The target is a MATH domain-containing protein from Pooideae.

Target sequence: MTTSALLSALRGAGRRQITASTVAARQATGPHVLRVDGFTRVREKAANGTAVLSSPFGVGGHDWRIMCYPNGDTEKAEGHLSLFLMHENHAKTGDATAKFKISVLDQACKPYWCRSQEEHRFVNQGWGWDKFIKLEDLDREKHLKDDCLSVLCDVTIDLGLRTDDYTAEVAAAEQLKLASPPFDLHGFALSEAIWNKQAADVMN

Starting antibody Fv, numbered sequentially along each chain: VH: EVQLVQSGAEVKKPGSSVKVSCKASGYTFTIYAMHWVRQAPGQSLEWIGYIYPKSGSTDYNQKFKNRATLTVDNPTNTAYMELSSLRSEDTAFYYCVNYRGKSRYWGQGTLVTVSS VL: DIQLTQSPSTLSASVGDRVTITCRASESRIGGWEPTYTWFQQKPGKAPKLLMYAADDLQSGVPSRFSGSGSGTEFTLTISSLQPDDFATYYCQQSVANISSFGQGTKVEVK

Modelled complex:
Amino acid sequence: MTTSALLSALRGAGRRQITASTVAARQATGPHVLRVDGFTRVREKAANGTAVLSSPFGVGGHDWRIMCYPNGDTEKAEGHLSLFLMHENHAKTGDATAKFKISVLDQACKPYWCRSQEEHRFVNQGWGWDKFIKLEDLDREKHLKDDCLSVLCDVTIDLGLRTDDYTAEVAAAEQLKLASPPFDLHGFALSEAIWNKQAADVMN
Amino acid sequence: EVQLVQSGAEVKKPGSSVKVSCKASGYTFTIYAMHWVRQAPGQSLEWIGYIYPKSGSTDYNQKFKNRATLTVDNPTNTAYMELSSLRSEDTAFYYCVNYRGKSRYWGQGTLVTVSS
Amino acid sequence: DIQLTQSPSTLSASVGDRVTITCRASESRIGGWEPTYTWFQQKPGKAPKLLMYAADDLQSGVPSRFSGSGSGTEFTLTISSLQPDDFATYYCQQSVANISSFGQGTKVEVK
């Protein structure tokens, strides 16, 4: 039974002014895909120790990137694809603690090689695997459709215990917003806007 | 174990060309880019360009694009840098450089002197 | 082409001084590539020698008085206590997709 369903039942039984609070452990999960088109040509330009980066993506109020070394990040990793999750905004947002999974996808967009990290504290650096997969294994079985490497990263951040309040005024306030919210709420509102949307969804 | 051995010093007249060789050993020549760098006496290092031996793919510093030609002979593990229309300011040490991970492997250098 | 600017161009210092050399790039990233930055040391009459990778806290074979830091478009090389062997010219290098650029150099000389 959802909190909204509970409130509807109680209000239908004559308790029209009743309110609720829900305390729950919350997590933020954000998938991102790095696609490297023309992987053979990229490998020619990506000497050992050279990285290709994804665009930044936001999870849990932090910015992240997938860091890909097509020919390994060090001499010890030569002959391997190296893959890391990089924390971008350490100086602005401080340390981030996350668990994550990095997967290489096959032609059907299914993971065929995965590695997972339990919770790791990112202190102004990336974390991952210098020997994620051997390049010969990546090429074998023709896992790369049209010379394209696809890498999926799932990042999960524990938001801790959250208290969600349910009142009639919350739903009304959301419906009175006739124009798009100002973009200048992005920094403060990234977590709050996501939170308010989730609370509105639960009430419905 | 990586070794790059360059051809000997050259003295050239203005307007001529020079071709410097770089013989590589100790690694698989065809799958690593070979870079060329020069340094005129008392001056900064200048990157000339690279060649990827397996495909023959090249790219050049814009300064040298119309005068430099990088080639390889894969069977002999040898890279070449040719610089045409030589001027006195082309007097420099010319180096081949192999990039491997965080390591840089330099040839011993070839002095090219351009004087009348 | 990427332009690297080092500062200062010349630096006069005494043994024991803390020395800081700065390298600035015109752009932090080029397409989807992460640039690699390195520092070279060159003494008169000698070829350049790889000193360290920029912003790498691990300095195998490099004296502990050398350290690198920075991110984005600005990187620094710091010598915490200058020694007689450290009077040399220092170059930064950027490498991106096999494209390389060098700074103009910083000469560290005796005061």
């Amino acid at each position: 039974m959802t909190t909204s369903a509970l409130l509807s039942a109680l209000r239908g039984a004559g308790r029209r002014q009743i309110t609720a609070s829900t305390v729950a452990a919350r997590q933020a999960t954000g998938p991102h895909v790095l696609r490297v088109d023309g992987f053979t040509r990229v490998r020619e330009k990506a000497a050992n120790g050279t990285a290709v980066l994804s665009s930044p993506f936001g999870v849990g109020g932090h910015d992240w990137r997938i860091m890909c070394y097509p020919n390994g990040d060090t001499e010890k990793a030569e002959g391997h694809l190296s893959l890391f999750l990089m924390h971008e905004n350490h100086a602005k947002t401080g340390d981030a603690t996350a668990k994550f999974k990095i997967s290489v996808l096959d032609q059907a967009c299914k993971p065929y090689w995965c590695r997972s990290q339990e919770e790791h504290r990112f202190v102004n650096q990336g974390w991952g695997w210098d020997k994620f997969i051997k390049l010969e294994d990546l090429d074998r079985e023709k896992h790369l459709k049209d010379d394209c490497l696809s890498v999926l990263c799932d990042v999960t951040i524990d938001l801790g215990l959250r208290t969600d309040d349910y009142t009639a005024e919350v739903a009304a306030a959301e419906q009175l917003k006739l124009a798009s919210p100002p973009f200048d709420l992005h920094g403060f509102a990234l977590s709050e806007a996501i939170w308010n949307k989730q609370a509105a969804d639960v009430m419905n | 174990e990586v070794q790059l051995v360059q051809s000997g010093a050259e003295v050239k007249k203005p307007g001529s060309s020079v071709k410097v060789s770089c013989k590589a050993s100790g690694y698989t020549f065809t799958i690593y880019a070979m870079h060329w760098v020069r340094q005129a006496p008392g001056q900064s290092l200048e990157w000339i360009g690279y060649i990827y031996p397996k495909s023959g793919s090249t790219d050049y510093n814009q300064k040298f694009k119309n005068r430099a030609t990088l080639t390889v002979d894969n069977p002999t593990n040898t890279a070449y840098m040719e610089l045409s229309s030589l001027r006195s300011e082309d007097t420099a040490f010319y180096y081949c450089v192999n990039y491997r991970g965080k390591s840089r492997y330099w040839g011993q250098g070839t002095l090219v002197t351009v004087s009348s | 082409d990427i332009q690297l600017t080092q500062s200062p161009s010349t630096l006069s210092a005494s043994v024991g001084d803390r020395v800081t050399i700065t390298c600035r790039a015109s752009e932090s990233r080029i397409g989807g590539w992460e640039p690699t930055y390195t520092w070279f040391q060159q003494k008169p009459g000698k070829a350049p020698k790889l000193l360290m990778y920029a912003a790498d806290d691990l300095q195998s074979g490099v004296p502990s008085r050398f350290s690198g830091s920075g991110s984005g478009t600005e990187f620094t090389l710091t010598i915490s206590s200058l020694q007689p062997d450290d009077f040399a010219t220092y170059y930064c290098q950027q490498s991106v997709a096999n494209i390389s650029s060098f700074g103009q150099g910083t000469k560290v000389e005796v005061k």

All structures and effects described here come from computation, and none has been measured in an experiment.

## Round 1: Light-chain positions 34 and 97

With light-chain E34S in CDR-L1 and A97G in CDR-L3, the design outperforms the starting antibody in silico. Serine keeps the glutamate's backbone hydrogen bond with target A51 and its contact with A51 and L53, so these interactions need neither a long side chain nor a charge. Glycine gives up the alanine's contact with target K45 and only grazes T50.

The antibody also shifts. Heavy-chain I31 settles against target N48 with a backbone hydrogen bond, and heavy-chain T28 bonds to target E75, while heavy-chain Y32 loses target E78 and heavy-chain S55 loses its bond to target E44. Smaller side chains may allow this reseating, though neither mutation can be credited alone. The pair becomes the running best.

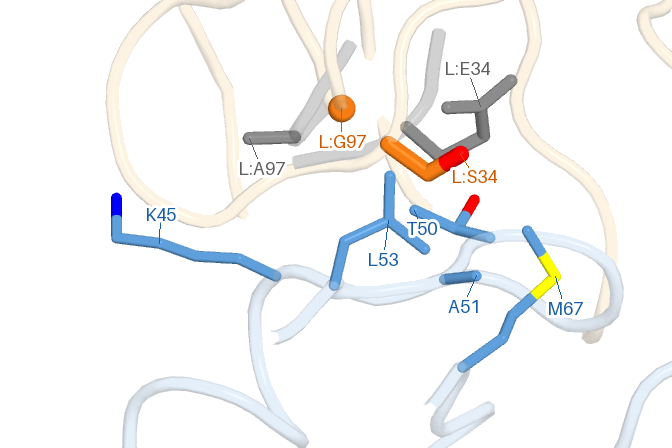
Light-chain E34S and A97G beside target K45, T50, A51, L53 and M67, with old side chains gray, new ones orange and target residues blue. The close-ups each come from a single predicted structure, whose polar contacts are dashed; the description keeps to bonds found in a majority of the models.

## Round 2: Asparagine and proline

Heavy-chain Y52N and light-chain S34P together underperform the running best by a wide margin in silico. The variant has no reliably predicted binding mode, so only the old contacts offer clues. Heavy-chain Y52, in CDR-H2, lies along target E44, K45, A46 and A47, where a helix gives way to a loop, and asparagine offers less surface. At light-chain 34, proline removes the amide hydrogen and restricts a backbone that bonds to target A51. Either could matter, and both are discarded.

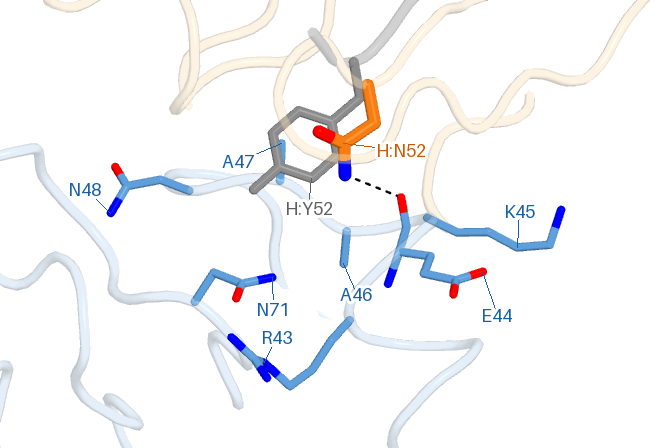
Heavy-chain Y52N with target R43 through N48 and N71.

## Round 3: Lysine and arginine

The modelled interaction gets much weaker with heavy-chain Y52K and light-chain S34R. Again the antibody cannot be placed with confidence. Lysine trades a flat ring for a flexible positive chain near target K45, while arginine brings bulk and charge beside the nonpolar target A51 and L53. Repulsion or crowding is plausible, and the running best stands.

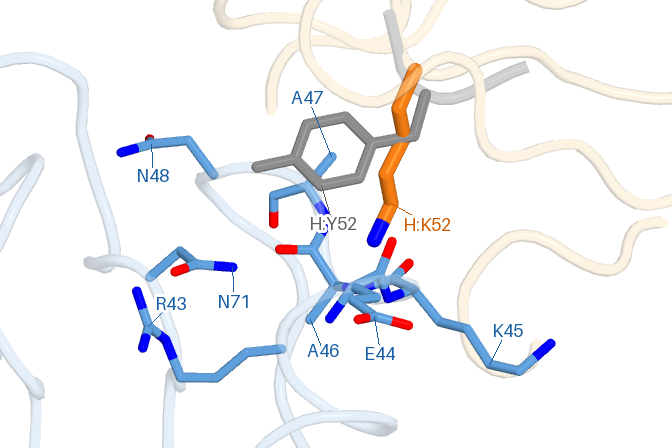
Heavy-chain Y52K laid onto the earlier design's pose, with target R43 through N48 and N71.

## Round 4: Two sites in CDR-H2

Heavy-chain K54Y with S57G underperforms badly in silico. The prediction settles on no dependable complex. K54 forms a salt bridge with target E78, which a neutral tyrosine cannot reproduce. S57 only brushes target E44 and K45, although glycine there could loosen the loop. The missing charge is a reasonable suspect, and neither mutation is kept.

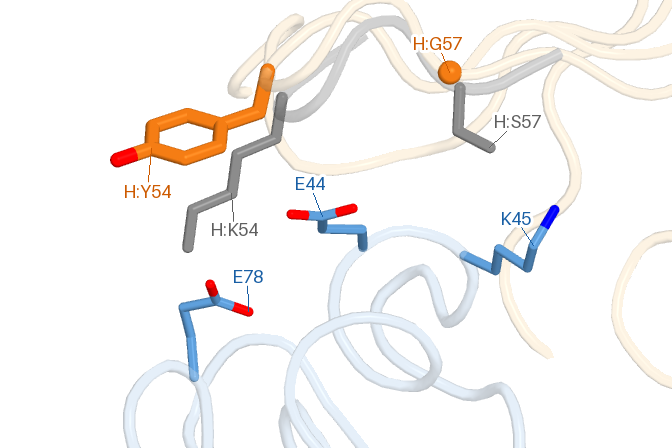
Heavy-chain K54Y and S57G laid onto the earlier design's pose, with target E44, K45 and E78.

## Round 5: Across CDR-H1 and CDR-H2

Combining heavy-chain I31P, Y32W and Y52F makes the modelled interaction far weaker. The new contacts are too uncertain to read. I31 shares a backbone hydrogen bond with target N48 and rests against N48, E75 and E78, an arrangement that proline could distort. Tryptophan enlarges the ring next to target N48, and phenylalanine removes the hydroxyl at position 52. Their effects cannot be separated, and all three are dropped.

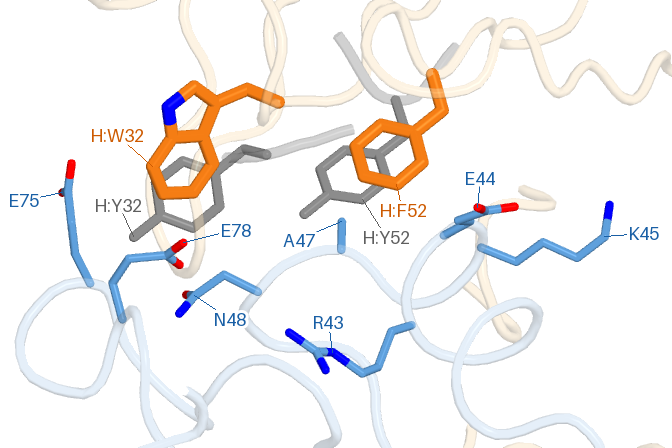
Heavy-chain Y52F and Y32W with target R43, E44, K45, A47, N48, E75 and E78.

## Round 6: Two sites in CDR-L1

Light-chain R29Q and G32I yield a design that greatly underperforms in silico. Glutamine removes the positive charge that R29 holds near target R65, but finds no stable partner. Isoleucine preserves the glycine's backbone hydrogen bond with target L53. However, the antibody shifts, and although heavy-chain R100 now touches target E75, heavy-chain T28 loses E75 and heavy-chain I31 loses N48. A branched residue in place of glycine may reshape the loop enough to disturb these distant contacts. The running best is unchanged.

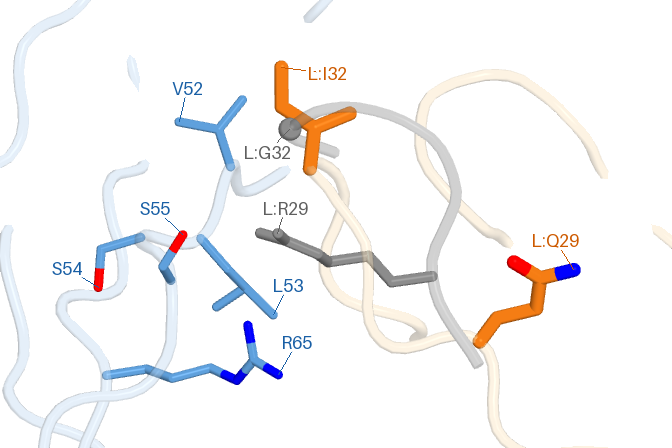
Light-chain G32I and R29Q with target V52, L53, S54, S55 and R65.

## Round 7: Leucine and proline

Under heavy-chain I31L and light-chain R29P, the modelled interaction weakens sharply. Leucine keeps only the contact with target E78, losing E75 and both the packing and the backbone bond at N48. It is the same size as isoleucine, which suggests that the position of the branch matters. Proline removes the charge near target R65 without making a lasting contact. Heavy-chain D59 gains a salt bridge to target K45, but heavy-chain Y52 leaves K45 and heavy-chain T28 loses target E75. Both mutations are set aside.

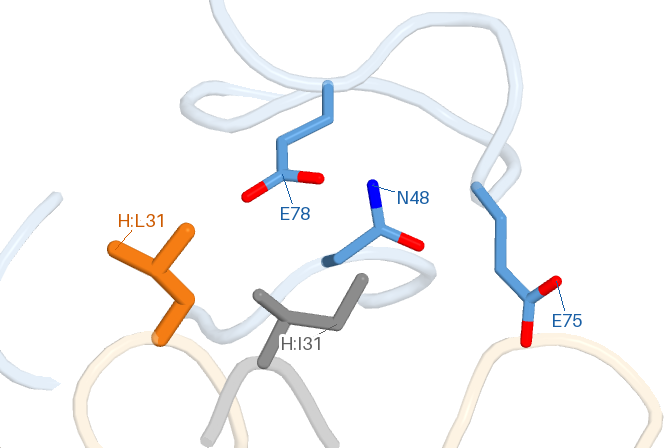
Heavy-chain I31L with target N48, E75 and E78.

## Round 8: Light-chain glutamates

Light-chain R29E and N98E outperform the running best in silico. E29 replaces a like charge near target R65 with an opposite one and hydrogen-bonds to target S55, a partner that glutamine and proline did not secure. In CDR-L3, N98 only skimmed target K45, whereas the longer E98 lies against target T50 and hydrogen-bonds to it and to the backbone of A47. Heavy-chain D59 also forms a salt bridge with target K45. Carboxylates are good acceptors for hydroxyls and backbone amides, so both mutations plausibly contribute. They join the running best.

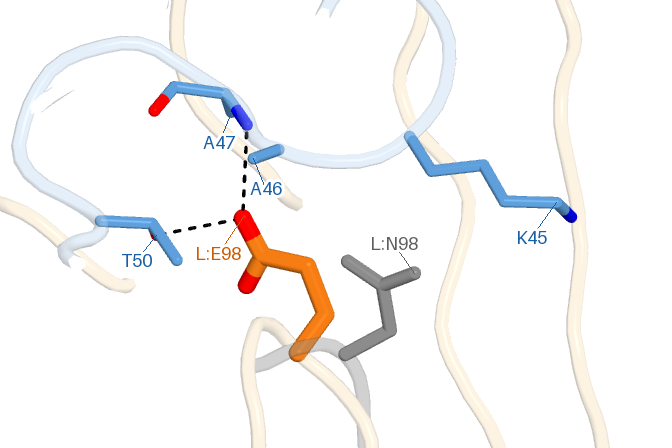
Light-chain N98E with target K45, A46, A47 and T50.

## Round 9: CDR-H2 and CDR-H3

A large drop in the strength of the modelled interaction follows heavy-chain K54R and G101L. Arginine keeps the salt bridge with target E78 and adds a hydrogen bond to N71. Leucine touches target G49 but forfeits the backbone hydrogen bond that G101 makes with it. The antibody moves, and heavy-chain Y32 loses its bond to the backbone of target E75. The close approach of two backbones probably leaves little room for a side chain, making G101L the likelier cause. The variant is not retained.

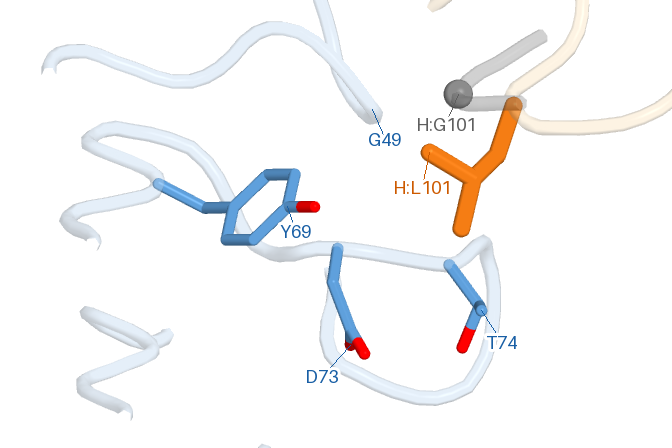
Heavy-chain G101L with target G49, Y69, D73 and T74.

## Round 10: The CDR-H2 tyrosines

Heavy-chain Y50F and Y52N leave the modelled interaction about as strong as before. F50 touches target K45 but lacks the hydroxyl with which tyrosine can bond to its backbone. N52 exchanges broad contact along target E44 to A47 for a hydrogen bond to the E44 backbone, while heavy-chain S55 loses its own bond there. Light-chain E98 gains a backbone bond with target K45 and contact with K45 and A46.

Gains and losses appear to cancel, and the running best stays. The tolerance of Y52N here points toward light-chain S34P as the problem in round 2, although the surrounding sequence differs.

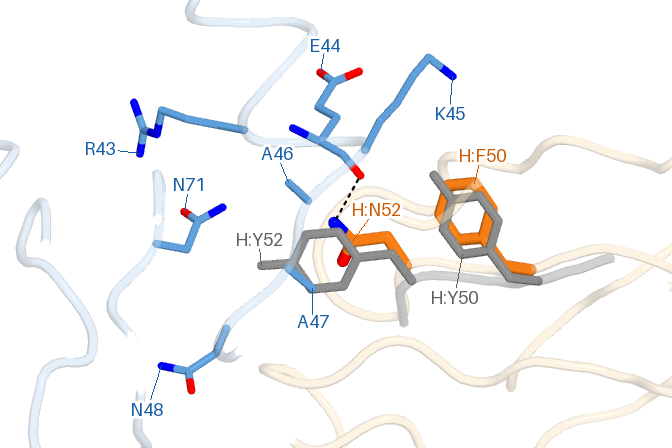
Heavy-chain Y52N and Y50F with target R43 through N48 and N71.

## Round 11: Three CDRs together

Heavy-chain I31V and Y52R, with light-chain D56I, underperform severely in silico. No trustworthy arrangement of the complex emerges. Valine shortens the side chain that meets target N48, E75 and E78. Arginine, like lysine earlier, brings positive charge toward target K45. Isoleucine in CDR-L2 cannot replace the aspartate side chain as a hydrogen-bonding partner for the backbone of target H90. Any of these could be responsible, and none is carried forward.

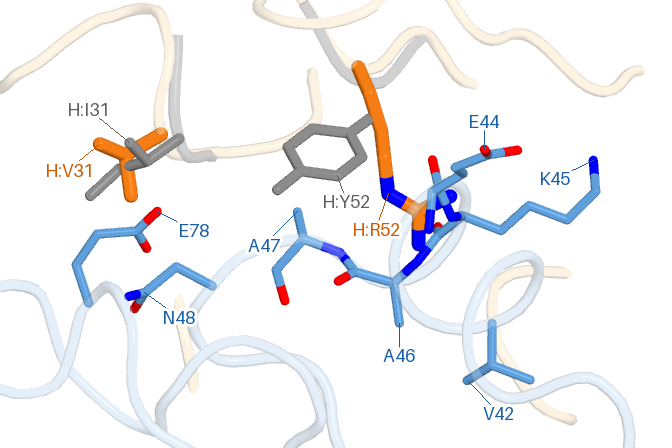
Heavy-chain Y52R and I31V laid onto the earlier design's pose, with target V42, E44 through N48 and E78.

## Round 12: Moving tyrosines

The modelled interaction gets weaker with heavy-chain Y32T, S55Y and Y99L. The antibody binds in a different orientation. T32 keeps neither the tyrosine's contact with target N48 nor its bond to the E75 backbone, and L99 loses a marginal contact with N48. Whereas S55 bonds to the backbone of target E44, Y55 sits against target V52 and L53 and hydrogen-bonds with L53 and R65. These contacts belong to a relocated interface and apparently do not repay what is lost, so the running best remains.

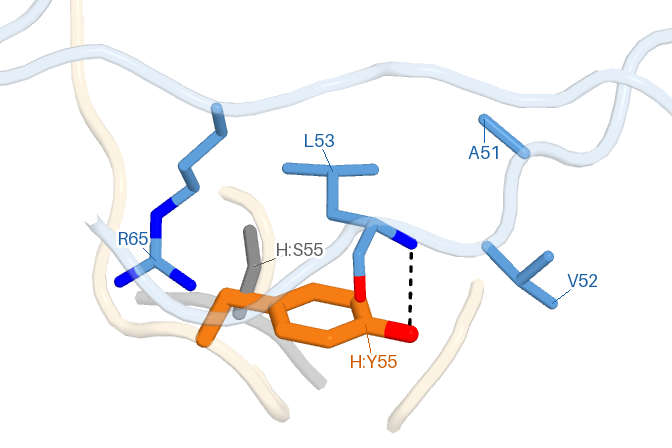
Heavy-chain S55Y with target A51, V52, L53 and R65, the old binder laid onto the new pose.

## Round 13: CDR-H2 and CDR-L1

With heavy-chain K54R and S57Y and light-chain T36I, the modelled interaction gets stronger. R54 again bridges to target E78 and bonds to N71, as its branched guanidinium can serve several partners. Its presence here supports the suspicion of G101L in round 9.

The other two mutations turn glancing contacts into real packing. Y57 rests against target K45, whose long hydrocarbon stem suits an aromatic ring. I36 meets the nonpolar target A51 and L53, where threonine only grazed L53. Light-chain E98 also reaches target A46, while heavy-chain D59 loses its salt bridge to K45. All three mutations enter the running best, with their separate shares unknown.

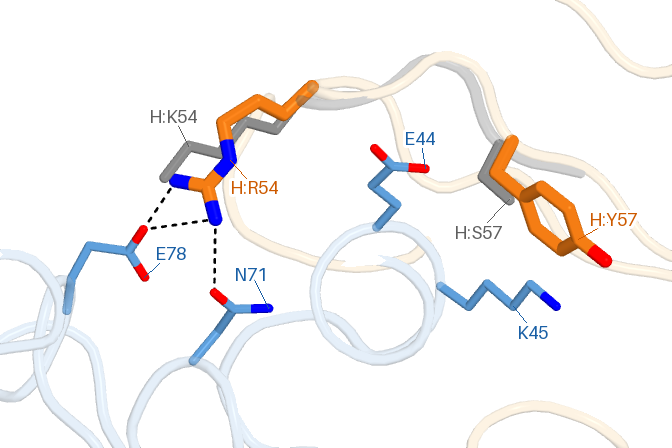
Heavy-chain K54R and S57Y with target E44, K45, N71 and E78.

## Round 14: Aromatic exchanges

Heavy-chain Y32W with light-chain W33F markedly underperforms in silico. W32 stays against target N48 and gains a hydrogen bond to it, but loses the tyrosine's bond to the E75 backbone. F33 touches target V36 and V52 just as tryptophan does, though its smaller ring may cover them less fully. These modest changes do not clearly explain so large a loss, and neither mutation is kept.

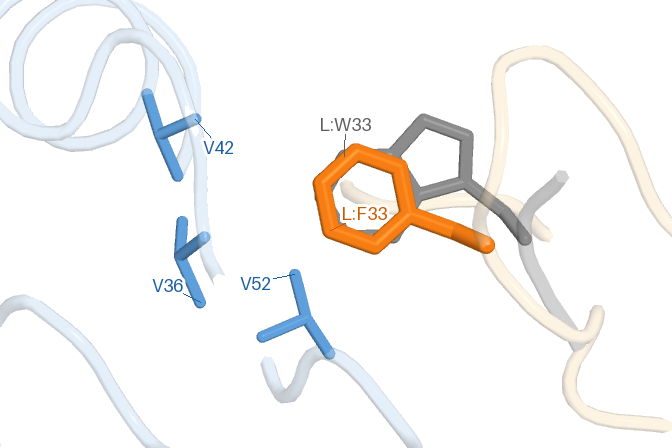
Light-chain W33F with target V36, V42 and V52.

## The resulting design

The best design overall comes from round 13. It carries heavy-chain K54R and S57Y and light-chain R29E, E34S, T36I, A97G and N98E. It far outperforms the starting antibody in silico, and its interface is predicted with confidence.

Final sequence: VH: EVQLVQSGAEVKKPGSSVKVSCKASGYTFTIYAMHWVRQAPGQSLEWIGYIYPRSGYTDYNQKFKNRATLTVDNPTNTAYMELSSLRSEDTAFYYCVNYRGKSRYWGQGTLVTVSS VL: DIQLTQSPSTLSASVGDRVTITCRASESEIGGWSPIYTWFQQKPGKAPKLLMYAADDLQSGVPSRFSGSGSGTEFTLTISSLQPDDFATYYCQQSVGEISSFGQGTKVEVK

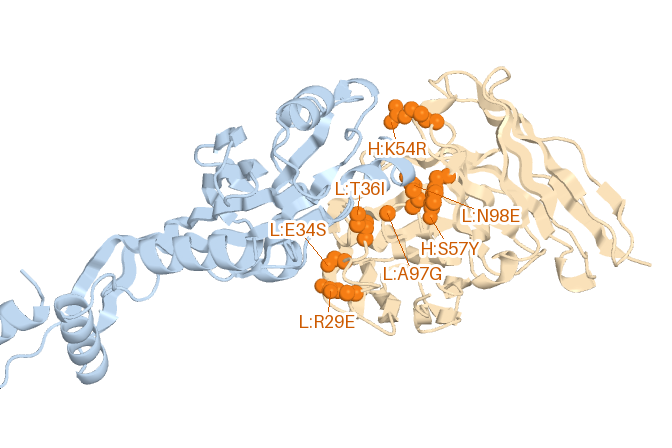
The final complex, with the target pale blue, the antibody pale orange and side chains that differ from the start as orange spheres.

## What the predictions favor

The interface centers on target E44 to S55, and the predictions favor following its backbone closely. Heavy-chain I31 and G101 pair with target N48 and G49, while heavy-chain Y50 and S55 bond to the backbone at K45 and E44. Heavy-chain Y52 and Y57 provide rings along target K45, although asparagine at 52 is tolerated alongside Y50F.

Around target E75 and E78, the models favor hydrogen-bond donors at heavy-chain T28 and Y32 and a positive residue at heavy-chain 54, where arginine also reaches target N71. On the light chain they favor glutamate at 29 and 98, for target S55 and for A47 and T50, and a small serine at 34, which ends up bonding to target S54 and R65. Light-chain W33 and I36 supply nonpolar cover for target V36, V52, A51 and L53.

The changes to avoid, all inferred from combined mutations, are bulk at heavy-chain G101 or light-chain G32, proline or arginine at light-chain 34, positive charge at heavy-chain 52 and loss of it at 54. Every variant that replaces heavy-chain I31 or Y32 is also predicted to bind more weakly, so the predictions favor leaving both in place.